# Editing a minibinder against a Bacillus YolD-like protein

The target is a YolD-like family protein from Bacillus, or possibly one domain of it.

Target sequence: MMLPEHVSLLRELESNRNRMKRPVLDMSQIEDMERVICEAMEFNMPVQFAVFKPLPFLNGVEMGEVIYIEGKIHYINQTRKVFHVVDSKGDTNLIKFEDVVGVKAK

Starting binder sequence: GIFDLFDKIAEKVKEILEKQDGDIDPEEIELEPDDLDDLDPNGFTIIMVVEAKGKDYRVIVRIYKNKNGKPKFRVKIKPL

Folding the sequences together gives this model.
């Protein structure tokens, strides 16, 4: 039987395995995402955003995890640099431009 | 920043809004090639919120290429 502090450490190590650095996107990836976003808005198609969610820094490095948000893009707020995405429940999700690491049509 | 396409479109829309005295929709504006070289010419429509003149405007932006192969956009504007 493991000691309680050993179980807590193992859970923390397992959680950290899902952490990653903020992905760096190249121009081709960004252009593909722009194309998907524009097509989805044109035809009112649902999309899945892959969104980088920052967590506390590890050794001075920004770490985070990728979450997935599905919905239809209602509009682009250029001033605030966010997408207004309405999910199937009718809730609005605000997705920052800088946190988008992927998008695909559903 | 990321999504330079949307930044370039929004900047052009803001310029149009700042030059208008009212809610006049331009039918067609020729885009500068250097600003939108990677624009898909097949045409698409996006909906943006752009701030100009201290107000937020909902704009419907249609982008296409004219018969000379140059990108153009048409903007319809509704105040929020």
């Amino acid at each position: 039987m493991m000691l309680p502090e050993h179980v807590s450490l193992l859970r923390e190590l397992e959680s950290n395995r899902n952490r990653m650095k903020r992905p760096v996107l190249d121009m081709s990836q960004i252009e593909d995402m722009e194309r998907v976003i524009c097509e989805a808005m044109e035809f009112n198609m649902p999309v899945q955003f892959a969104v980088f969610k920052p967590l506390p820094f590890l050794n001075g490095v920004e770490m985070g995890e990728v979450i997935y948000i599905e919905g239809k893009i209602h509009y682009i707020n250029q001033t605030r640099k966010v997408f207004h995405v309405v999910d199937s429940k009718g809730d609005t999700n605000l997705i920052k431009f800088e946190d988008v690491v992927g998008v695909k049509a559903k | 920043g990321i999504f330079d396409l949307f930044d370039k479109i929004a900047e052009k829309v803001k310029e149009i809004l700042e030059k208008q005295d009212g809610d006049i929709d331009p039918e067609e504006i020729e885009l500068e090639p250097d600003d939108l070289d990677d624009l898909d010419p097949n045409g698409f429509t996006i909906i943006m919120v752009v701030e100009a003149k201290g107000k937020d405007y909902r704009v419907i932006v249609r982008i296409y290429k004219n018969k000379n192969g140059k990108p153009k956009f048409r903007v319809k504007i509704k105040p929020l």

All structures and effects on binding described here are computed estimates, untested by experiment.

## Variant 1: A10->V

With A10->V, the binder's predicted hold on the target loosens relative to the parent sequence, meaning the best design so far, here the starting binder. A10, in the binder's first helix, rests against target Q78, as does valine. Nearby, however, binder I2 leaves target I30 and F97 for E34 and C38, and binder F3 loses target M33. The bulkier, branched side chain may disturb how the helix and the loop before it are seated.

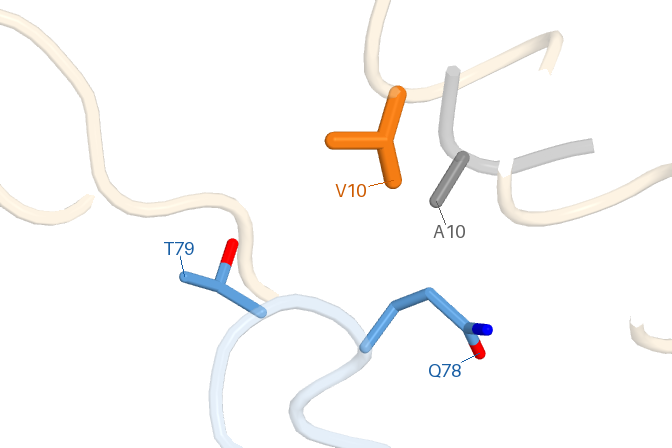
A10->V beside target Q78 and T79, with the old side chain in gray, the new one in orange and target residues in blue. These views use one predicted model apiece and draw its polar contacts as dashes; the text follows the consensus of the predictions, so the two can differ.

## Variant 2: F6->L

For binding to the target, F6->L is predicted to be detrimental. From the binder's first helix, F6 reaches a hydrophobic patch formed by target I37, C38, I76 and F83. Leucine gives up this packing and only grazes target Q78. It is also nonpolar, so the loss suggests that the patch needs the size or flat shape of the ring.

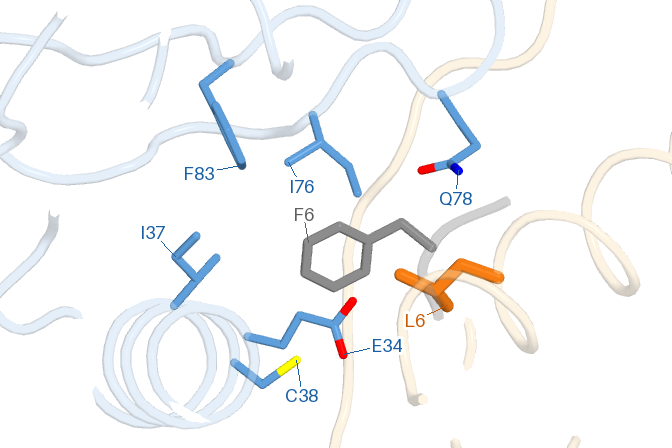
F6->L with target E34, I37, C38, I76, Q78 and F83.

## Variant 3: I47->W

The modeled outcome of I47->W is a less stable complex. I47, in the binder's first strand, lies against target Y75 and pairs its backbone with that of target I76. The tryptophan variant cannot be placed reliably on the target, so its contacts are unknown. One possibility is that the large indole ring interferes with the close approach that strand pairing requires.

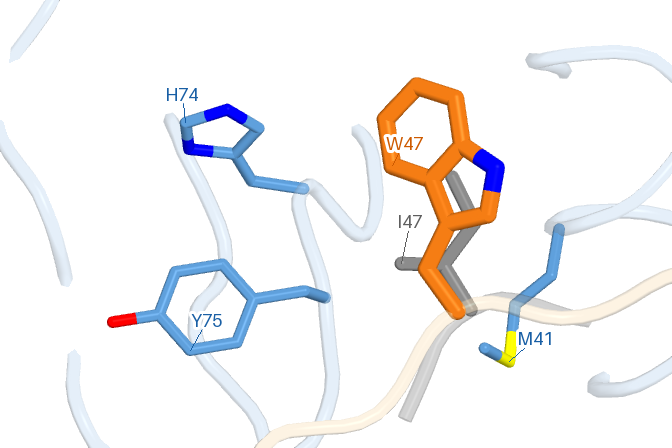
I47->W with target M41, H74 and Y75.

## Variant 4: I46->T

With I46->T, the computed hold on the target loosens greatly. I46, also in the binder's first strand, meets the sulfur-containing side chains of target C38 and M41. Threonine keeps the branch at the beta carbon but is smaller and carries a hydroxyl group. No dependable bound arrangement emerges for this variant, though a polar group would plausibly be costly to bury against so nonpolar a surface.

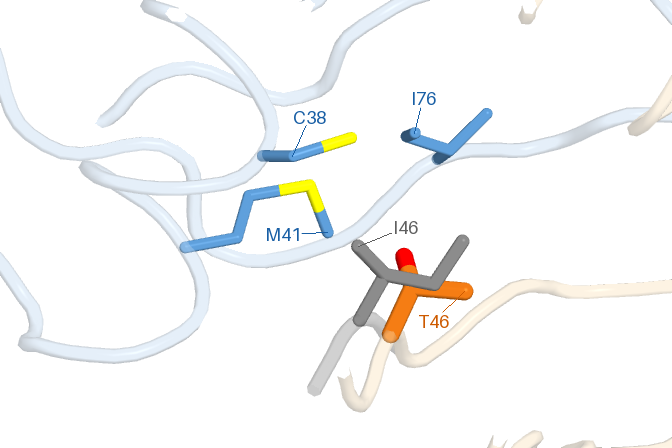
I46->T with target C38, M41 and I76.

## Variant 5: F3->I

For predicted binding, F3->I is strongly detrimental. F3, in the binder's N-terminal loop, nestles among target M33, E34, I37, F83, F97 and V100, a mostly hydrophobic pocket. With isoleucine, the binder's position is too uncertain to assign contacts. The parent structure suggests that the ring serves as an anchor that a smaller, branched side chain cannot replace.

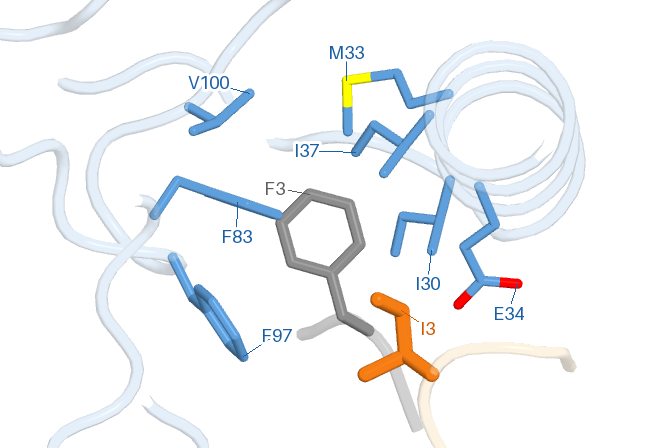
F3->I with target M33, E34, I37, F83, F97 and V100.

## Variant 6: P71->A

P71->A is predicted to destabilize the complex. Neither proline nor alanine makes a consistent target contact from this site in the binder's third strand. Yet the binder shifts: its I2 loses target I30 and F97 and its F3 loses target M33, while new contacts include a salt bridge from binder E51 to target R80. Proline restricts the backbone and may help shape the fold, but no direct contact explains the result.

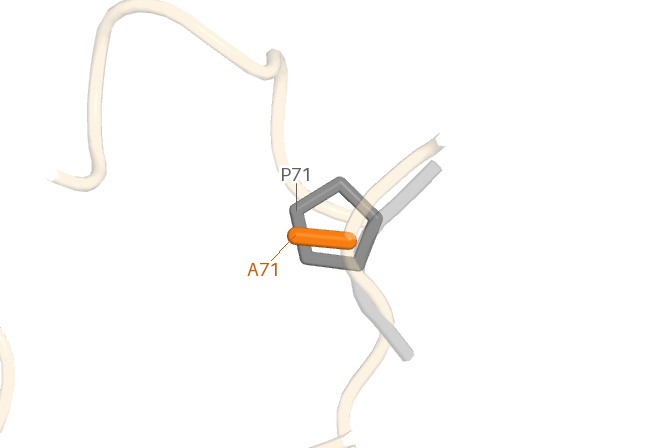
P71->A, with the old binder laid onto the new pose and no target residue close enough to draw.

## Variant 7: V49->I

With V49->I, the binder's predicted hold tightens, and this variant becomes the parent sequence. At this first-strand position, both residues sit against target Y75 and N77 and form backbone hydrogen bonds with target I76 and Q78. Elsewhere, binder F44 gains contact with target E39, and binder M48 loses target I76. Isoleucine retains the beta branching that suits a strand, and its extra carbon may fill the same site more snugly.

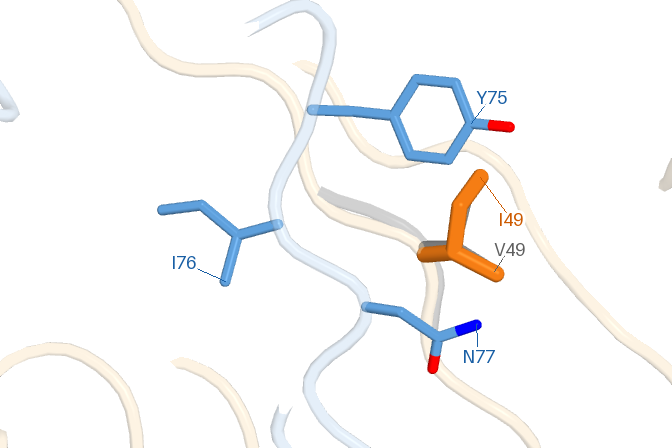
V49->I with target Y75, I76 and N77.

## Variant 8: I46->M

For binding to the target, I46->M is computed to be detrimental compared with the new parent sequence. Methionine keeps the contact with target M41 but trades target C38 for I76. The binder also moves, drawing its I2 away from target I30 and F97 and its F3 away from target M33. Hydrophobicity alone appears insufficient here, perhaps because a long, flexible chain positions the strand less precisely than isoleucine.

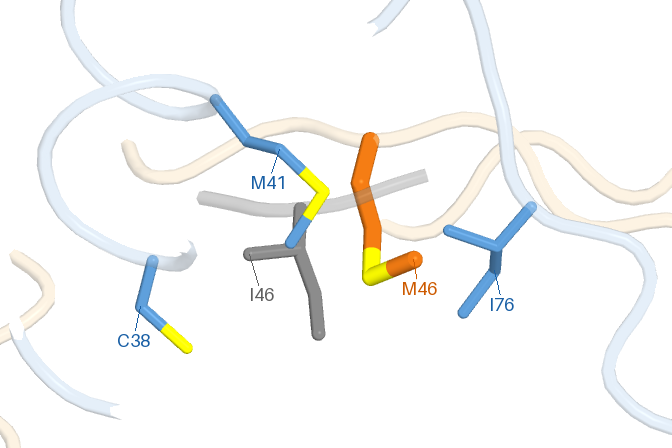
I46->M with target C38, M41 and I76.

## Variant 9: K19->A

The predicted outcome of K19->A is a destabilized complex. This position in the binder's first helix has no lasting contact with the target before or after the edit. A salt bridge between binder R62 and target E42 disappears, but the contacts do not show how removing the lysine would cause that.

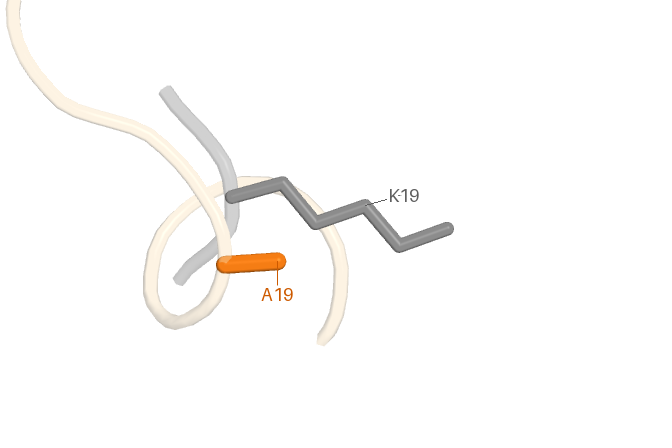
K19->A, with no target residue near enough to be shown.

## Variant 10: F6->V

With F6->V, the modeled hold loosens sharply. Valine touches target I76 and Q78 but misses target I37, C38 and F83, which phenylalanine reaches. Binder L5 also loses its packing and backbone hydrogen bond with target E34, and binder I46 loses target M41. As with leucine, a smaller side chain seems to leave the patch underfilled, and valine's low helix propensity may add to the cost.

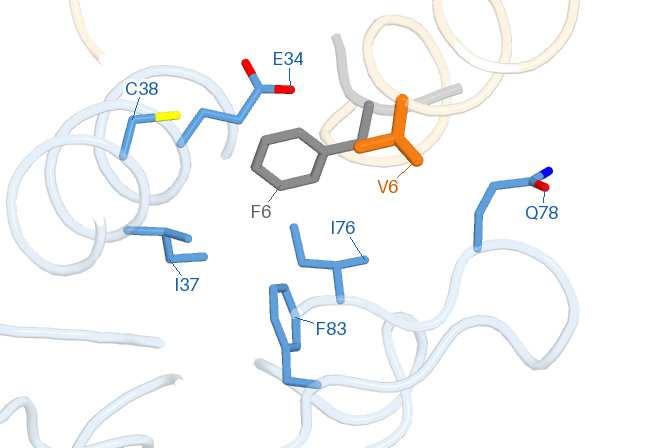
F6->V with target E34, I37, C38, I76, Q78 and F83.

## Variant 11: I46->L

For binding, I46->L is expected to be detrimental. Leucine stays against target C38 but loses target M41, and binder F44 no longer lies against target E39 and E42. Leucine and isoleucine are isomers, so this comparison points to shape. Together with threonine and methionine, it suggests that the site favors nonpolar bulk combined with beta branching.

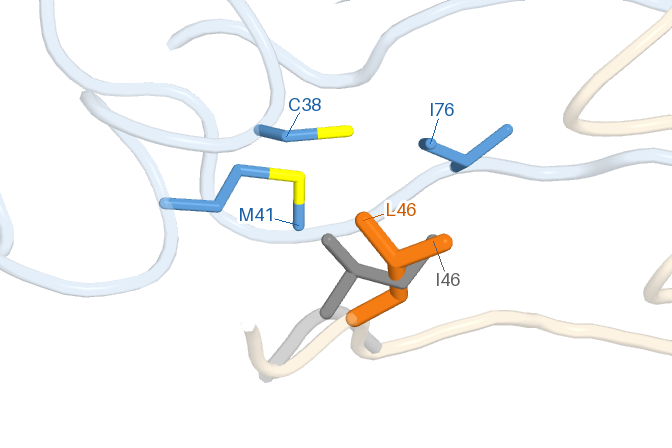
I46->L with target C38, M41 and I76.

## Variant 12: F44->N

F44->N destabilizes the modeled complex. F44, in the binder's first strand, covers C38, E39 and E42 on a target helix. Asparagine contacts only target E42, to which it forms a hydrogen bond, and the salt bridge from binder R62 to that glutamate is lost. A hydrogen bond that competes with water probably cannot repay the loss of broad packing and a charge pair.

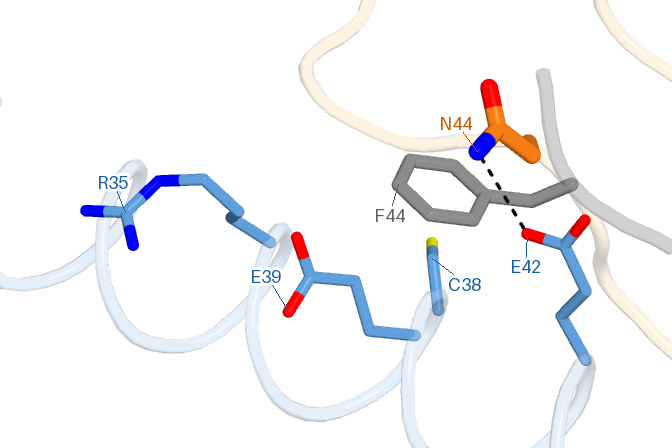
F44->N with target R35, C38, E39 and E42.

## Variant 13: I2->H

With I2->H, the predicted hold is essentially unchanged, and the parent sequence keeps isoleucine. In the binder's N-terminal loop, I2 touches target I30 and F97, whereas histidine leans on target E98. Exchanging hydrophobic neighbors for a charged one at little cost suggests that this position is less demanding than the adjacent F3.

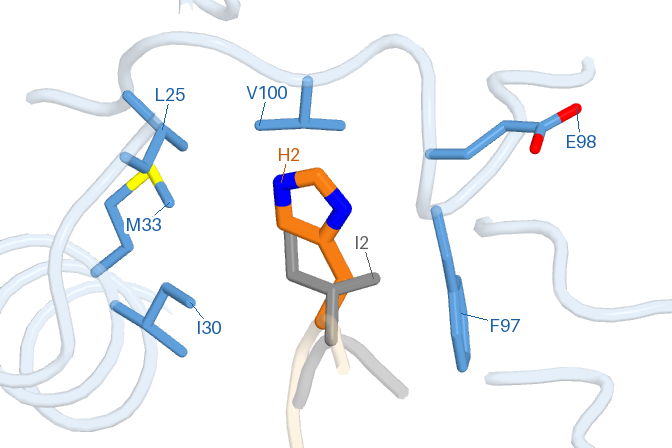
I2->H with nearby target residues, including I30, F97 and E98.

## Variant 14: F3->L

For computed binding, F3->L is highly detrimental. Leucine retains target E34, F83 and F97, adds target I76, and makes backbone hydrogen bonds with target E34 and Q78. However, it loses target M33, I37 and V100, and the backbones of binder D4 and L5 let go of target E34. Since isoleucine also fares badly, the ring seems necessary to fill the pocket and may help position the start of the binder's helix.

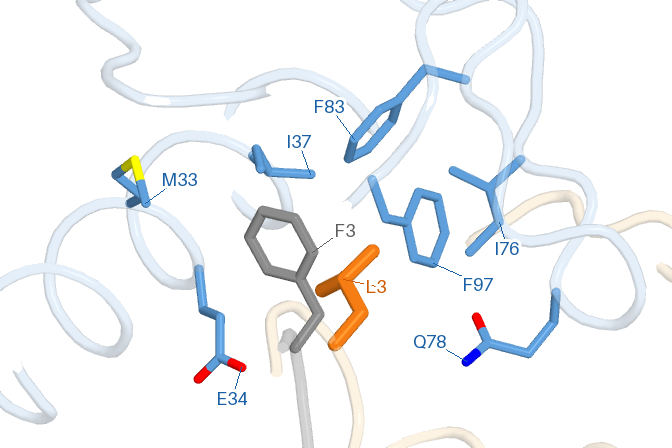
F3->L with target M33, E34, I37, I76, Q78, F83 and F97.

## Variant 15: D38->Y

The predicted outcome of D38->Y is a more stable complex, and the edit joins V49->I in the parent sequence. D38, in a binder loop, only brushes target R35, and in the starting design it lies near the like charge of target E31. Tyrosine forms a hydrogen bond with target E34, although binder I2 loses target F97. The gain may come from the new bond, from removing a negative charge beside glutamates, or from both.

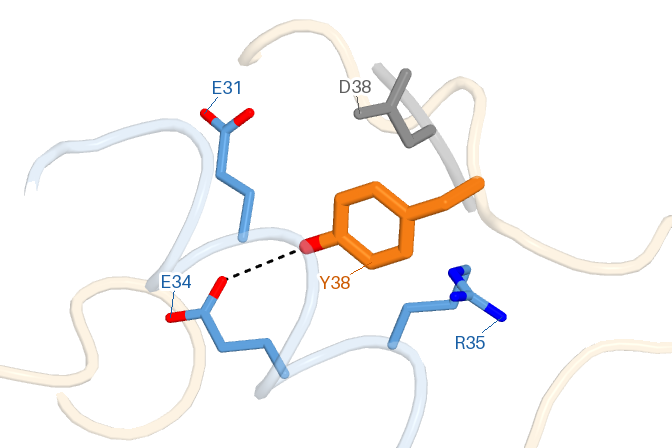
D38->Y with target E31, E34 and R35.

## Variant 16: D4->R

With D4->R, the modeled hold tightens, and the edit is carried into the parent sequence. At the start of the binder's first helix, both residues bond to target E34 through the backbone. Binder F6 gains contact with target E34, and binder I49 extends its backbone pairing to target T79. Arginine shows no salt bridge of its own, so the benefit may reflect a better general charge match with target E31 and E34.

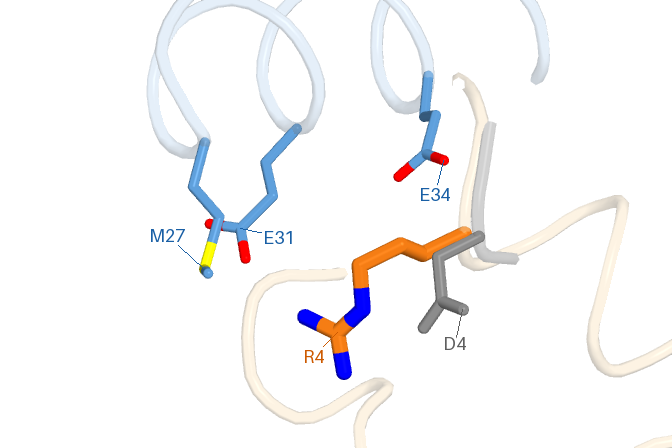
D4->R with target M27, E31 and E34.

## Variant 17: D40->S

For binding to the target, D40->S is predicted to be roughly neutral, and the parent sequence keeps aspartate. Neither residue engages the target consistently from this binder loop. Removing a negative charge thus seems to offer little where the side chain has no target partner.

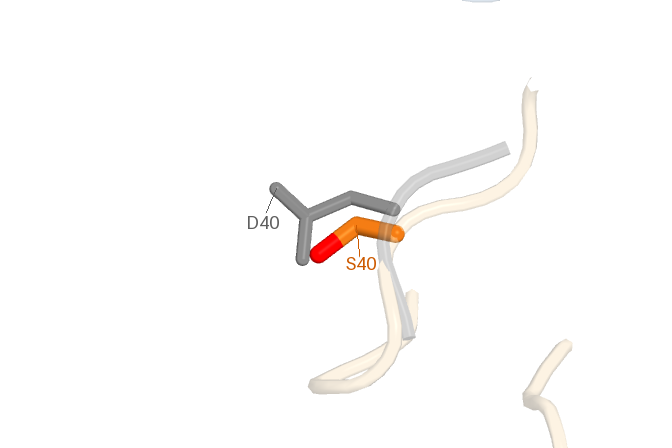
D40->S, with no target residue close enough to appear.

## The resulting design

The best design overall carries D4->R, D38->Y and V49->I. It is predicted to bind far better than the starting binder, and its interface is modeled with confidence.

Final binder sequence: GIFRLFDKIAEKVKEILEKQDGDIDPEEIELEPDDLDYLDPNGFTIIMIVEAKGKDYRVIVRIYKNKNGKPKFRVKIKPL

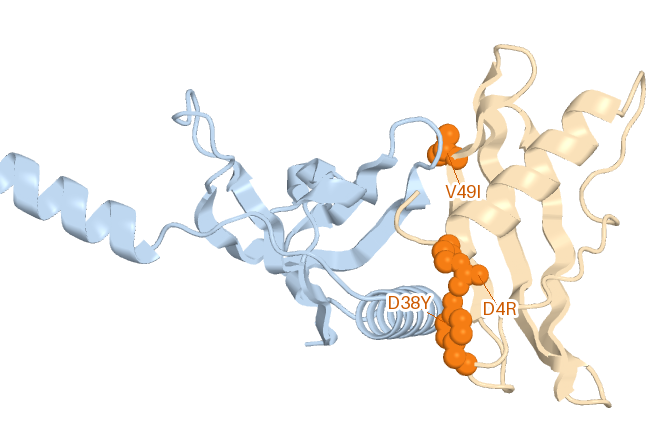
The whole final complex, with the target in pale blue, the binder in pale orange and side chains that differ from the start as orange spheres.

## What this target wants from a binder

The predictions favor phenylalanine at binder positions 3 and 6. The first fills the pocket around target M33, F83, F97 and V100, and the second covers target I37, C38, I76 and F83. Every smaller aliphatic replacement tried at these positions weakens predicted binding, usually by a large margin.

They also favor a binder strand that pairs with the backbone of target I76, Q78 and T79 and presents well-fitted nonpolar side chains. Among the residues tried, phenylalanine does best at binder position 44 and isoleucine at 46, 47 and 49. Position 46 is sensitive even to a change in branching.

Near target E31 and E34, the models prefer arginine at binder position 4 and tyrosine at 38 over aspartates. The final complex also has backbone hydrogen bonds from binder R4 and L5 to target E34, and salt bridges from binder D7, D56 and R62 to target K81, R80 and E42, respectively, although no variant isolates their value.

Binder positions 2 and 40 tolerate the edits tried. The predictions argue against valine at binder position 10, tryptophan at 47, small polar residues at 44 and 46, and alanine in place of K19 or P71, which appear to matter despite making no consistent contact with the target.